Substitutions in a nanobody against a phage major capsid protein

The starting design is a 116-residue nanobody that sits against a helical face of the phage major capsid protein from a Verrucomicrobiota bacterium. Nothing was measured: all structures and effects on binding are a model's predictions.

Target sequence: MANIDFTGIERQMEDLAKTLFKDFVDQAREDGLQFLKDSKQTFLERTGQFERHEISETNYKNGLLNLAALAKMERLKREGLAQVSVDKFTNGVINILIDAGLKAIA

Starting nanobody: EVQLVESGGGLVQAGGSLRLFCAASGFTLSDFTVAWLRQAPGKRREWVALIFPFNFTLYADSVKDRFTISRDNAKNTVSLQMNSLKPEDTAIYFCARQAAGEADLWGQGTQVTVSS

Backbone model:
């Protein structure tokens, strides 16, 4: 199994949250951590499949984009933020995961 | 001593292009999220582009498809290619290193002026 830097993923998620929201960073952090928790098993499984050459890089990336379906983001939604803003954060976190997986295998 | 230095600013006509550079010394720039921000006269500083430690990049809606952030790890630099420049892009541009979601190191800024 590739060595995934989860501490780095969390730091990068915090960078994203502070860039996108400024006033709702704590809500974004907690929603982001919950999303990472909910996504972790699928992320590790798909990363292992990619590492073993069982799926293509394109399939790996596209499969991970589907993690968006697991995103609840309840704290951000309760603040009345536009759905497009919440989606930008969600997709950003997914891209952070994809980058971490690709970096770990490279 | 850790330092960021921006360069590449100047005067350009609308529709033109500029490339900004951010050079790091005293630390490895690719270990950090790096942002370009800008501040127009009388306005708050706003983020423009992010580059994450590997390949992920993100842009403010106002510059998407016109600006490209990239990193040269061998030179320890980040650059911002700015195409199709508009007068509203006139600002002082800063690069910043982010740590735990806060900018903890800033360059001095480089002026970009876009004339009509």

Numbering runs sequentially along each chain, with no antibody scheme, and residues are the binder's unless marked as the target's.

CDR2 supplies a nonpolar surface through Leu50, Phe52, Pro53, Phe54 and Phe56. Thr33 in CDR1 and the Gly101 backbone in CDR3 hydrogen-bond to target Asp15, while Glu102 pairs with target Lys18. In the framework, Trp47 rests on target Thr19 and Asp61 forms a salt bridge with target Lys88. Each variant is made from, and compared with, the incumbent, the best design so far.

1. Does E102K, which reverses the charge of a glutamate salt-bridged to and lying against target Lys18, weaken the interaction? Yes, the predicted interaction is far weaker. The model finds no reliable placement for the variant, plausibly because an attraction has become a repulsion between lysines.

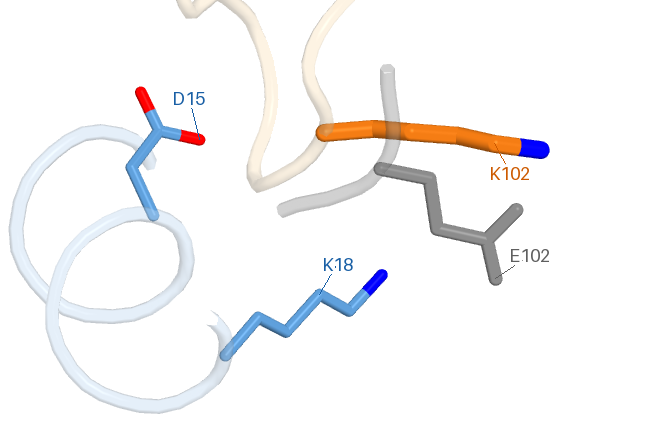
E102K beside target Asp15 and Lys18, with the old side chain gray, the new one orange and target residues blue. Only one of the repeated predictions is pictured each time, with dashes for its possible hydrogen bonds; a bond that most other predictions lack is treated as absent in the text.

2. How would G101Y, at the glycine whose backbone bonds to target Asp15, change the interaction? It is predicted to weaken it greatly. No dependable pose emerges, and a bulky ring probably cannot fit where the loop approaches the helix so closely.

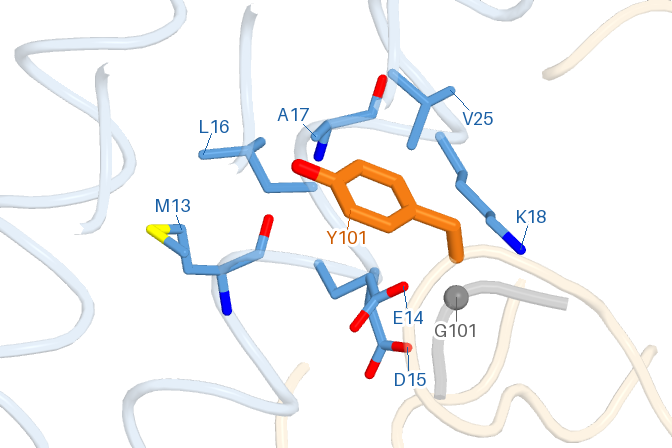
G101Y laid onto the earlier pose, near target Glu14, Asp15, Lys18 and Val25.

3. What happens to binding in F52Y/G101S, which alters that glycine and a ring nestled against target Gln12, Leu16 and Ile96? Predicted binding drops sharply, and the pose is uncertain. A hydroxyl may suit the nonpolar patch poorly, or serine may crowd the loop; the effects cannot be separated.

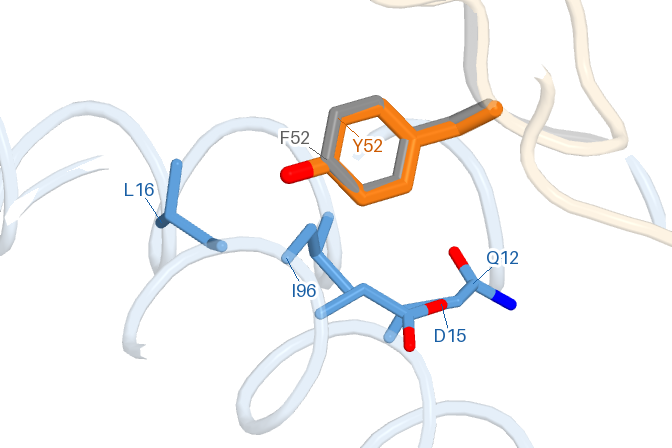
F52Y laid onto the earlier pose, among target Gln12, Asp15, Leu16 and Ile96.

4. Is F52W/N55D neutral for binding, given that it replaces the same ring and an asparagine with a backbone hydrogen bond to target Asp99? No, it is computed to be highly detrimental, with no settled pose. Tryptophan may be too large, and the new aspartate may repel target Asp99.

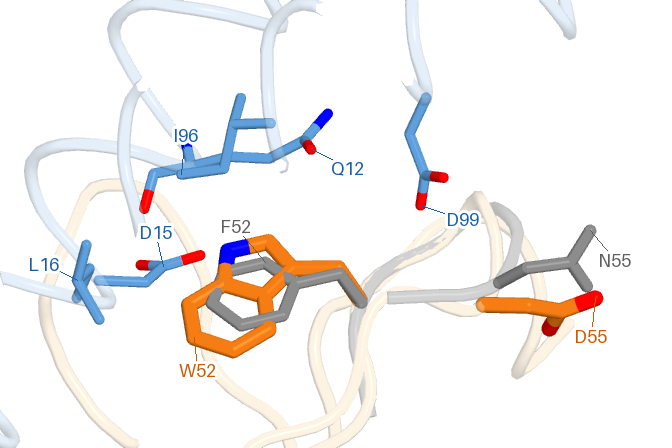
F52W/N55D laid onto the earlier pose, with target Gln12, Leu16, Ile96 and Asp99.

5. Is F52S/A99L worth synthesizing for tighter binding, with Phe52 replaced again alongside an alanine that only grazes target Asp15? No, it is expected to bind far worse. The model cannot place it reliably. Serine may leave the nonpolar patch uncovered, while leucine may crowd CDR3.

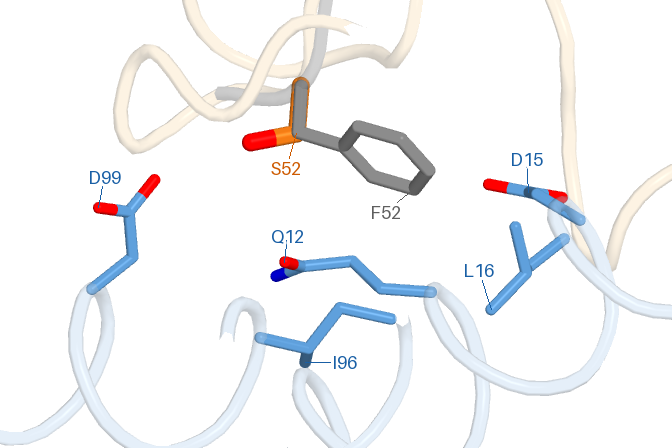
F52S laid onto the earlier pose, facing target Gln12, Leu16 and Ile96.

6. Does A100G, which trims an alanine brushing target Glu14, Asp15 and Lys18, weaken the interaction? No, the predicted interaction tightens, and this variant becomes the incumbent. Gly100 gains a backbone hydrogen bond to target Asp15, although Glu102 stops packing against target Lys18. Glycine's small size and flexibility probably let the backbone turn toward the carboxylate.

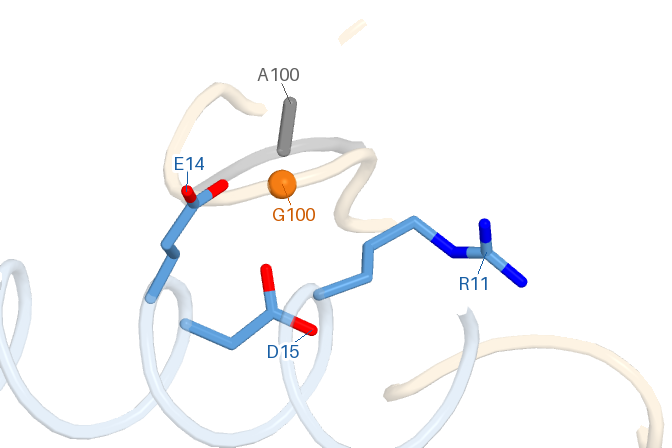
A100G beside target Arg11, Glu14 and Asp15.

7. How would G101A, adding just a methyl group where the backbone bonds to target Asp15, change the interaction? It would weaken it severely, the model predicts, leaving no trustworthy pose. That so small an addition matters suggests a tight space, or a backbone shape that favors glycine.

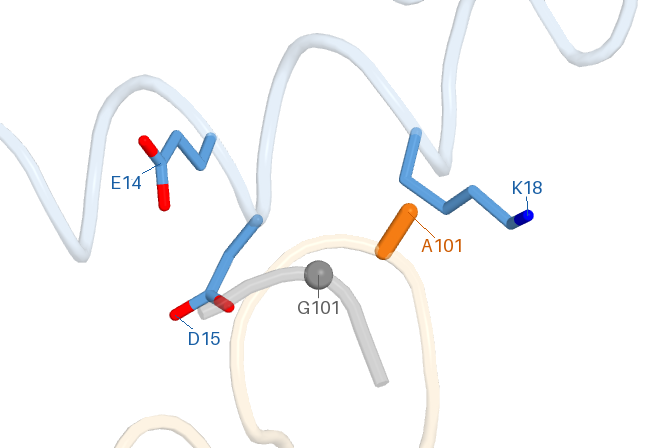
G101A laid onto the earlier pose, near target Glu14, Asp15 and Lys18.

8. What happens to binding in T33R/G101Q, where both original residues hydrogen-bond to target Asp15 and Thr33 also leans on it? Modelled binding falls steeply. Arg33 forms a salt bridge with that aspartate, but Gln101 makes no lasting contact and the nanobody shifts. Phe56 gains target Asn91, while Leu50 leaves target Thr19 and Phe52 leaves target Gln12 and Ile96. The new charge pair apparently cannot repay these losses.

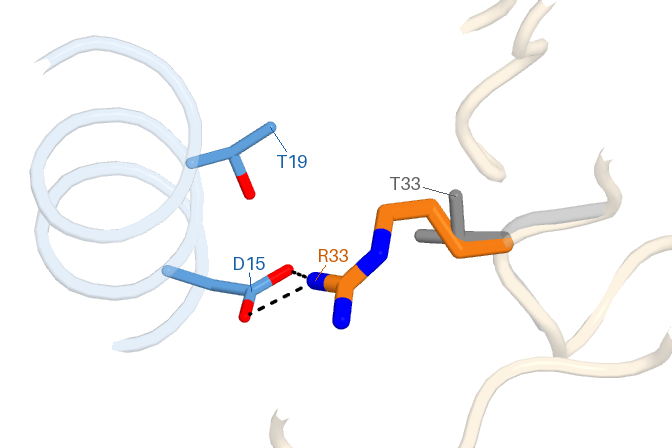
T33R with target Asp15 and Thr19, the old binder laid onto the new pose.

9. Is Q98L, at a CDR3 glutamine in only marginal contact with target Asp15, a neutral change? No, it is predicted to be very harmful, and the placement becomes unreliable. So faint a contact does not explain this; glutamine may help shape the loop.

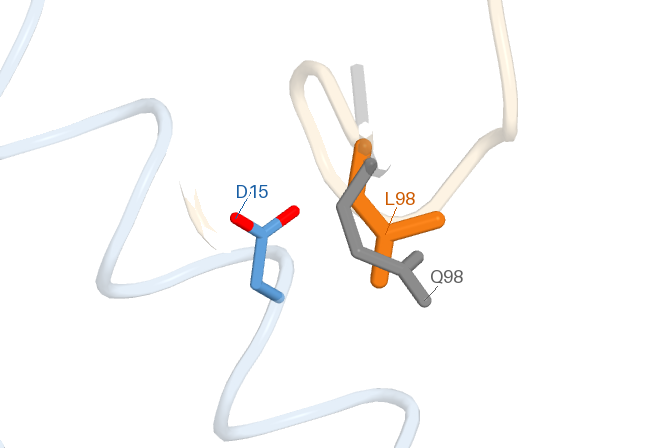
Q98L near target Asp15.

10. Is P53A/G100A worth making, when Pro53 rests on target Gln12 and the Gly100 backbone bonds to target Asp15? No, its computed binding is far worse, with no clear pose. The starting design docks with Ala100, so losing Pro53 probably contributes, perhaps because its rigid ring braces CDR2.

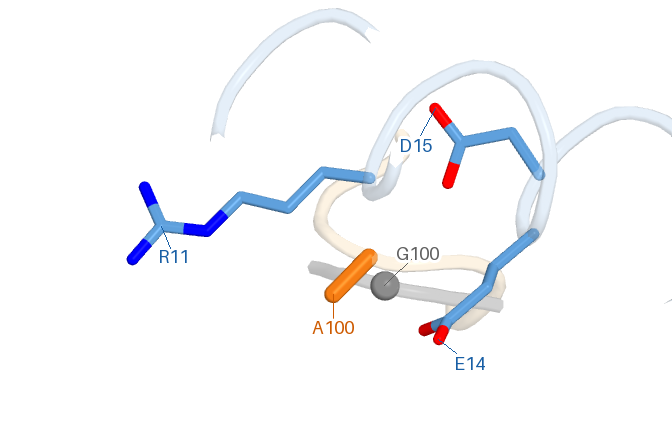
G100A beside target Arg11, Glu14 and Asp15.

11. Does A103G, at a CDR3 alanine with no persistent target contact, weaken the interaction? Yes, it weakens the predicted interaction greatly, and no convincing pose remains. Contacts offer no explanation, though another glycine might make the loop too mobile.

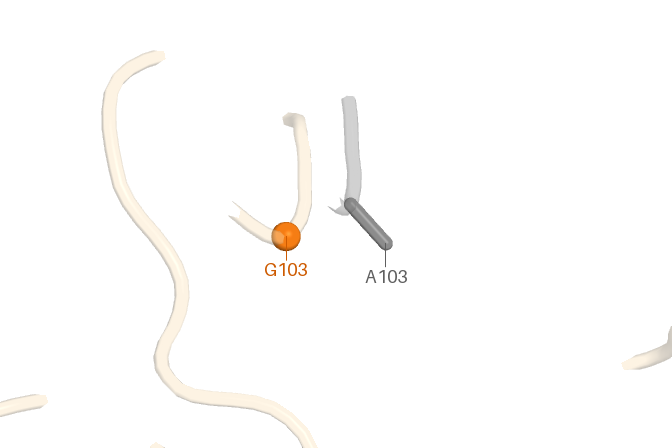
A103G, with no target residue close enough to draw.

12. How would F56M change the interaction, given that Phe56 lies against target Gly92, Asn95 and Ile96 and makes a backbone hydrogen bond to target Asp99? It is expected to weaken it. In a shifted pose, Met56 meets target Leu16 and Lys88, Phe52 gains target Thr19, and Phe54 gains target Gln12 and Asn95. However, Thr33 releases target Asp15 and Trp47 leaves target Thr19, losses that may outweigh the new packing.

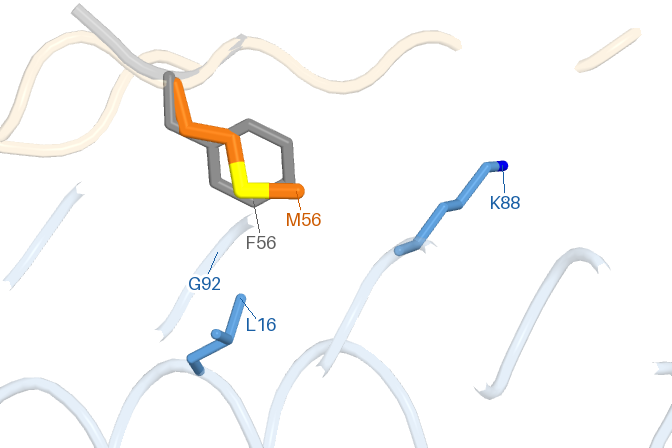
F56M with target Leu16, Lys88 and Gly92, the old binder laid onto the new pose.

13. What happens to binding when F52L alone replaces the ring touching target Gln12, Leu16 and Ile96? Predicted binding goes down a long way, and the model settles on no pose. Leucine is also nonpolar, so the site seems to need phenylalanine's size and flat shape as well.

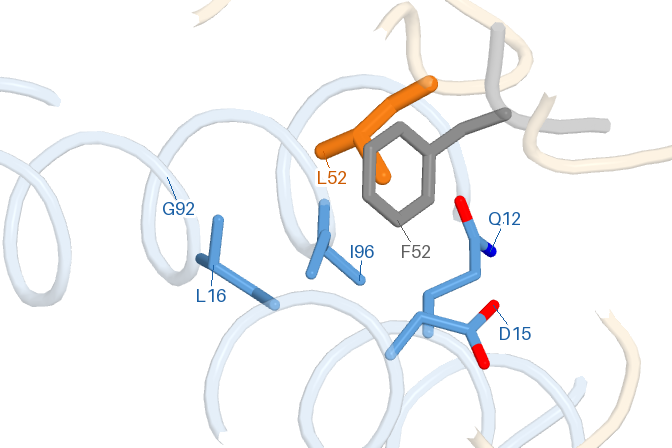
F52L among target Gln12, Asp15, Leu16, Gly92 and Ile96.

14. Is F54Y/G100L neutral, changing a ring against target Asp99, Leu102 and Lys103 and a glycine bonded to target Asp15? No, it is modelled as strongly detrimental. Tyr54 keeps those partners and adds a backbone hydrogen bond to target Asp99. The backbone bond at position 100 moves to target Lys18, and Thr33 stops packing against target Asp15. Disturbance around that aspartate is a plausible cause, but neither substitution is tested alone.

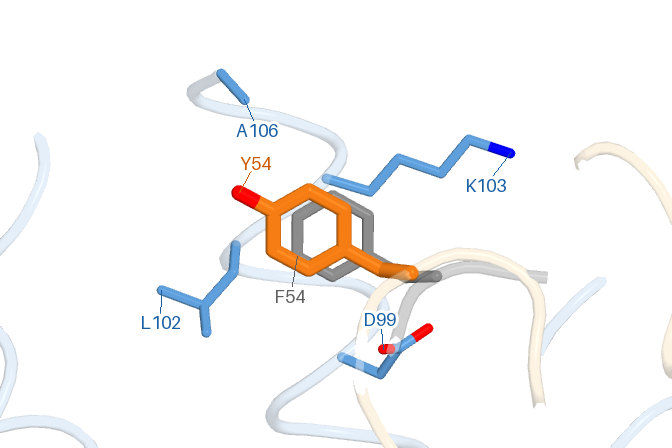
F54Y beside target Asp99, Leu102, Lys103 and Ala106.

15. Is G101R/E102Q worth synthesizing, with Gly101 bonded to target Asp15 and Glu102 now only skimming target Lys18? No, it is predicted to bind far worse and cannot be docked with confidence. Arginine may crowd the loop, and both substitutions make the charge near target Lys18 more positive.

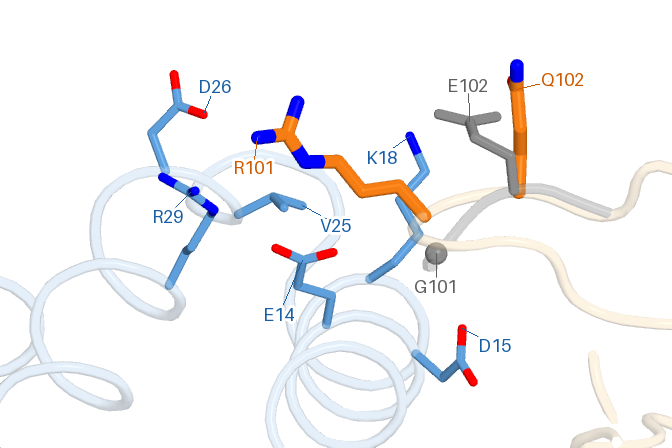
G101R/E102Q laid onto the earlier pose, near target Glu14, Asp15, Lys18, Asp26 and Arg29.

16. Does S30N/L58P weaken the interaction, given that Ser30 has no stable target contact and Leu58 only brushes target Leu16, Leu20 and Lys88? No, the modelled interaction tightens, and both substitutions join the incumbent. Asn30 makes a backbone hydrogen bond to target Lys103, and Pro58 sits against target Thr19. The pose shifts: Asp31 and Phe32 engage target Arg11, Phe52 trades target Gln12 and Ile96 for target Asp15, and Trp47 leaves target Thr19. Greater involvement of CDR1 may explain the gain, though neither substitution can be credited alone.

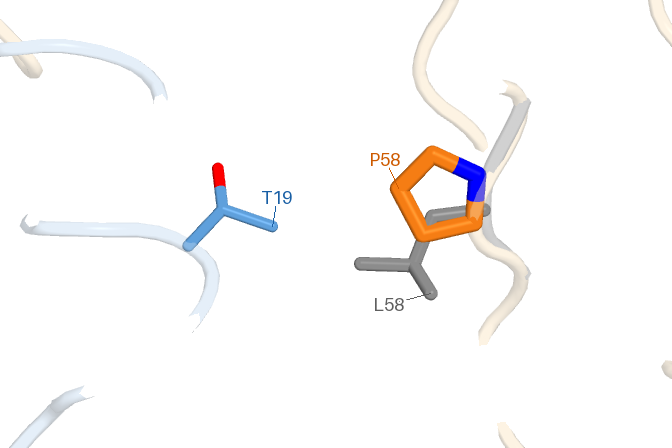
L58P with target Thr19, the old binder laid onto the new pose.

The best design overall is S30N/L58P/A100G, which has a confidently modelled interface and is predicted to bind far better than the start.

Final nanobody: EVQLVESGGGLVQAGGSLRLFCAASGFTLNDFTVAWLRQAPGKRREWVALIFPFNFTPYADSVKDRFTISRDNAKNTVSLQMNSLKPEDTAIYFCARQAGGEADLWGQGTQVTVSS

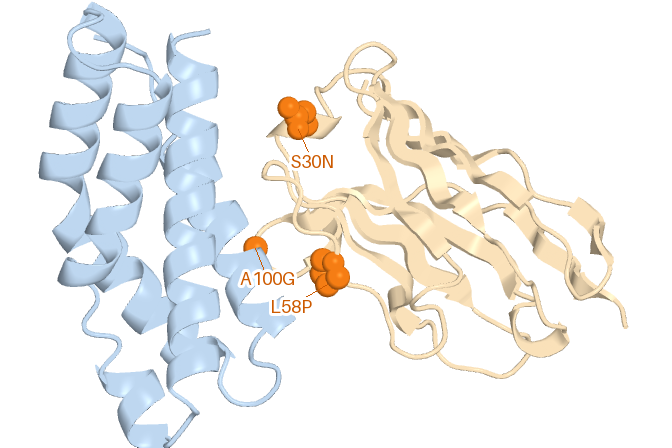
The final complex, target pale blue and binder pale orange, with side chains that differ from the start as orange spheres.

The predictions favor a binder that surrounds target Asp15 with hydrogen bonds, from Thr33 and the backbones of Gly100 and Gly101, and offers target Lys18 an acidic partner at position 102. They also favor an engaged CDR1, with polar Asn30 and acidic Asp31 at target Lys103, and the Asp31 backbone and Phe32 at target Arg11.

In CDR2 they favor aromatic and other nonpolar side chains. In the final pose, Phe52 covers target Asp15 and Leu16, Pro53 meets target Gln12, Phe54 lies on target Gly92, Asn95 and Ile96, and Phe56 on target Leu16 and Leu20. Leu50 and Pro58 share target Thr19.

The predictions argue against adding a side chain at position 101, placing a positive charge at 102, or replacing Phe52 or Phe56, and less directly against bulk at 100 or losing Pro53. They also favor keeping Gln98 and Ala103, which hardly meet the target but may hold CDR3 in shape.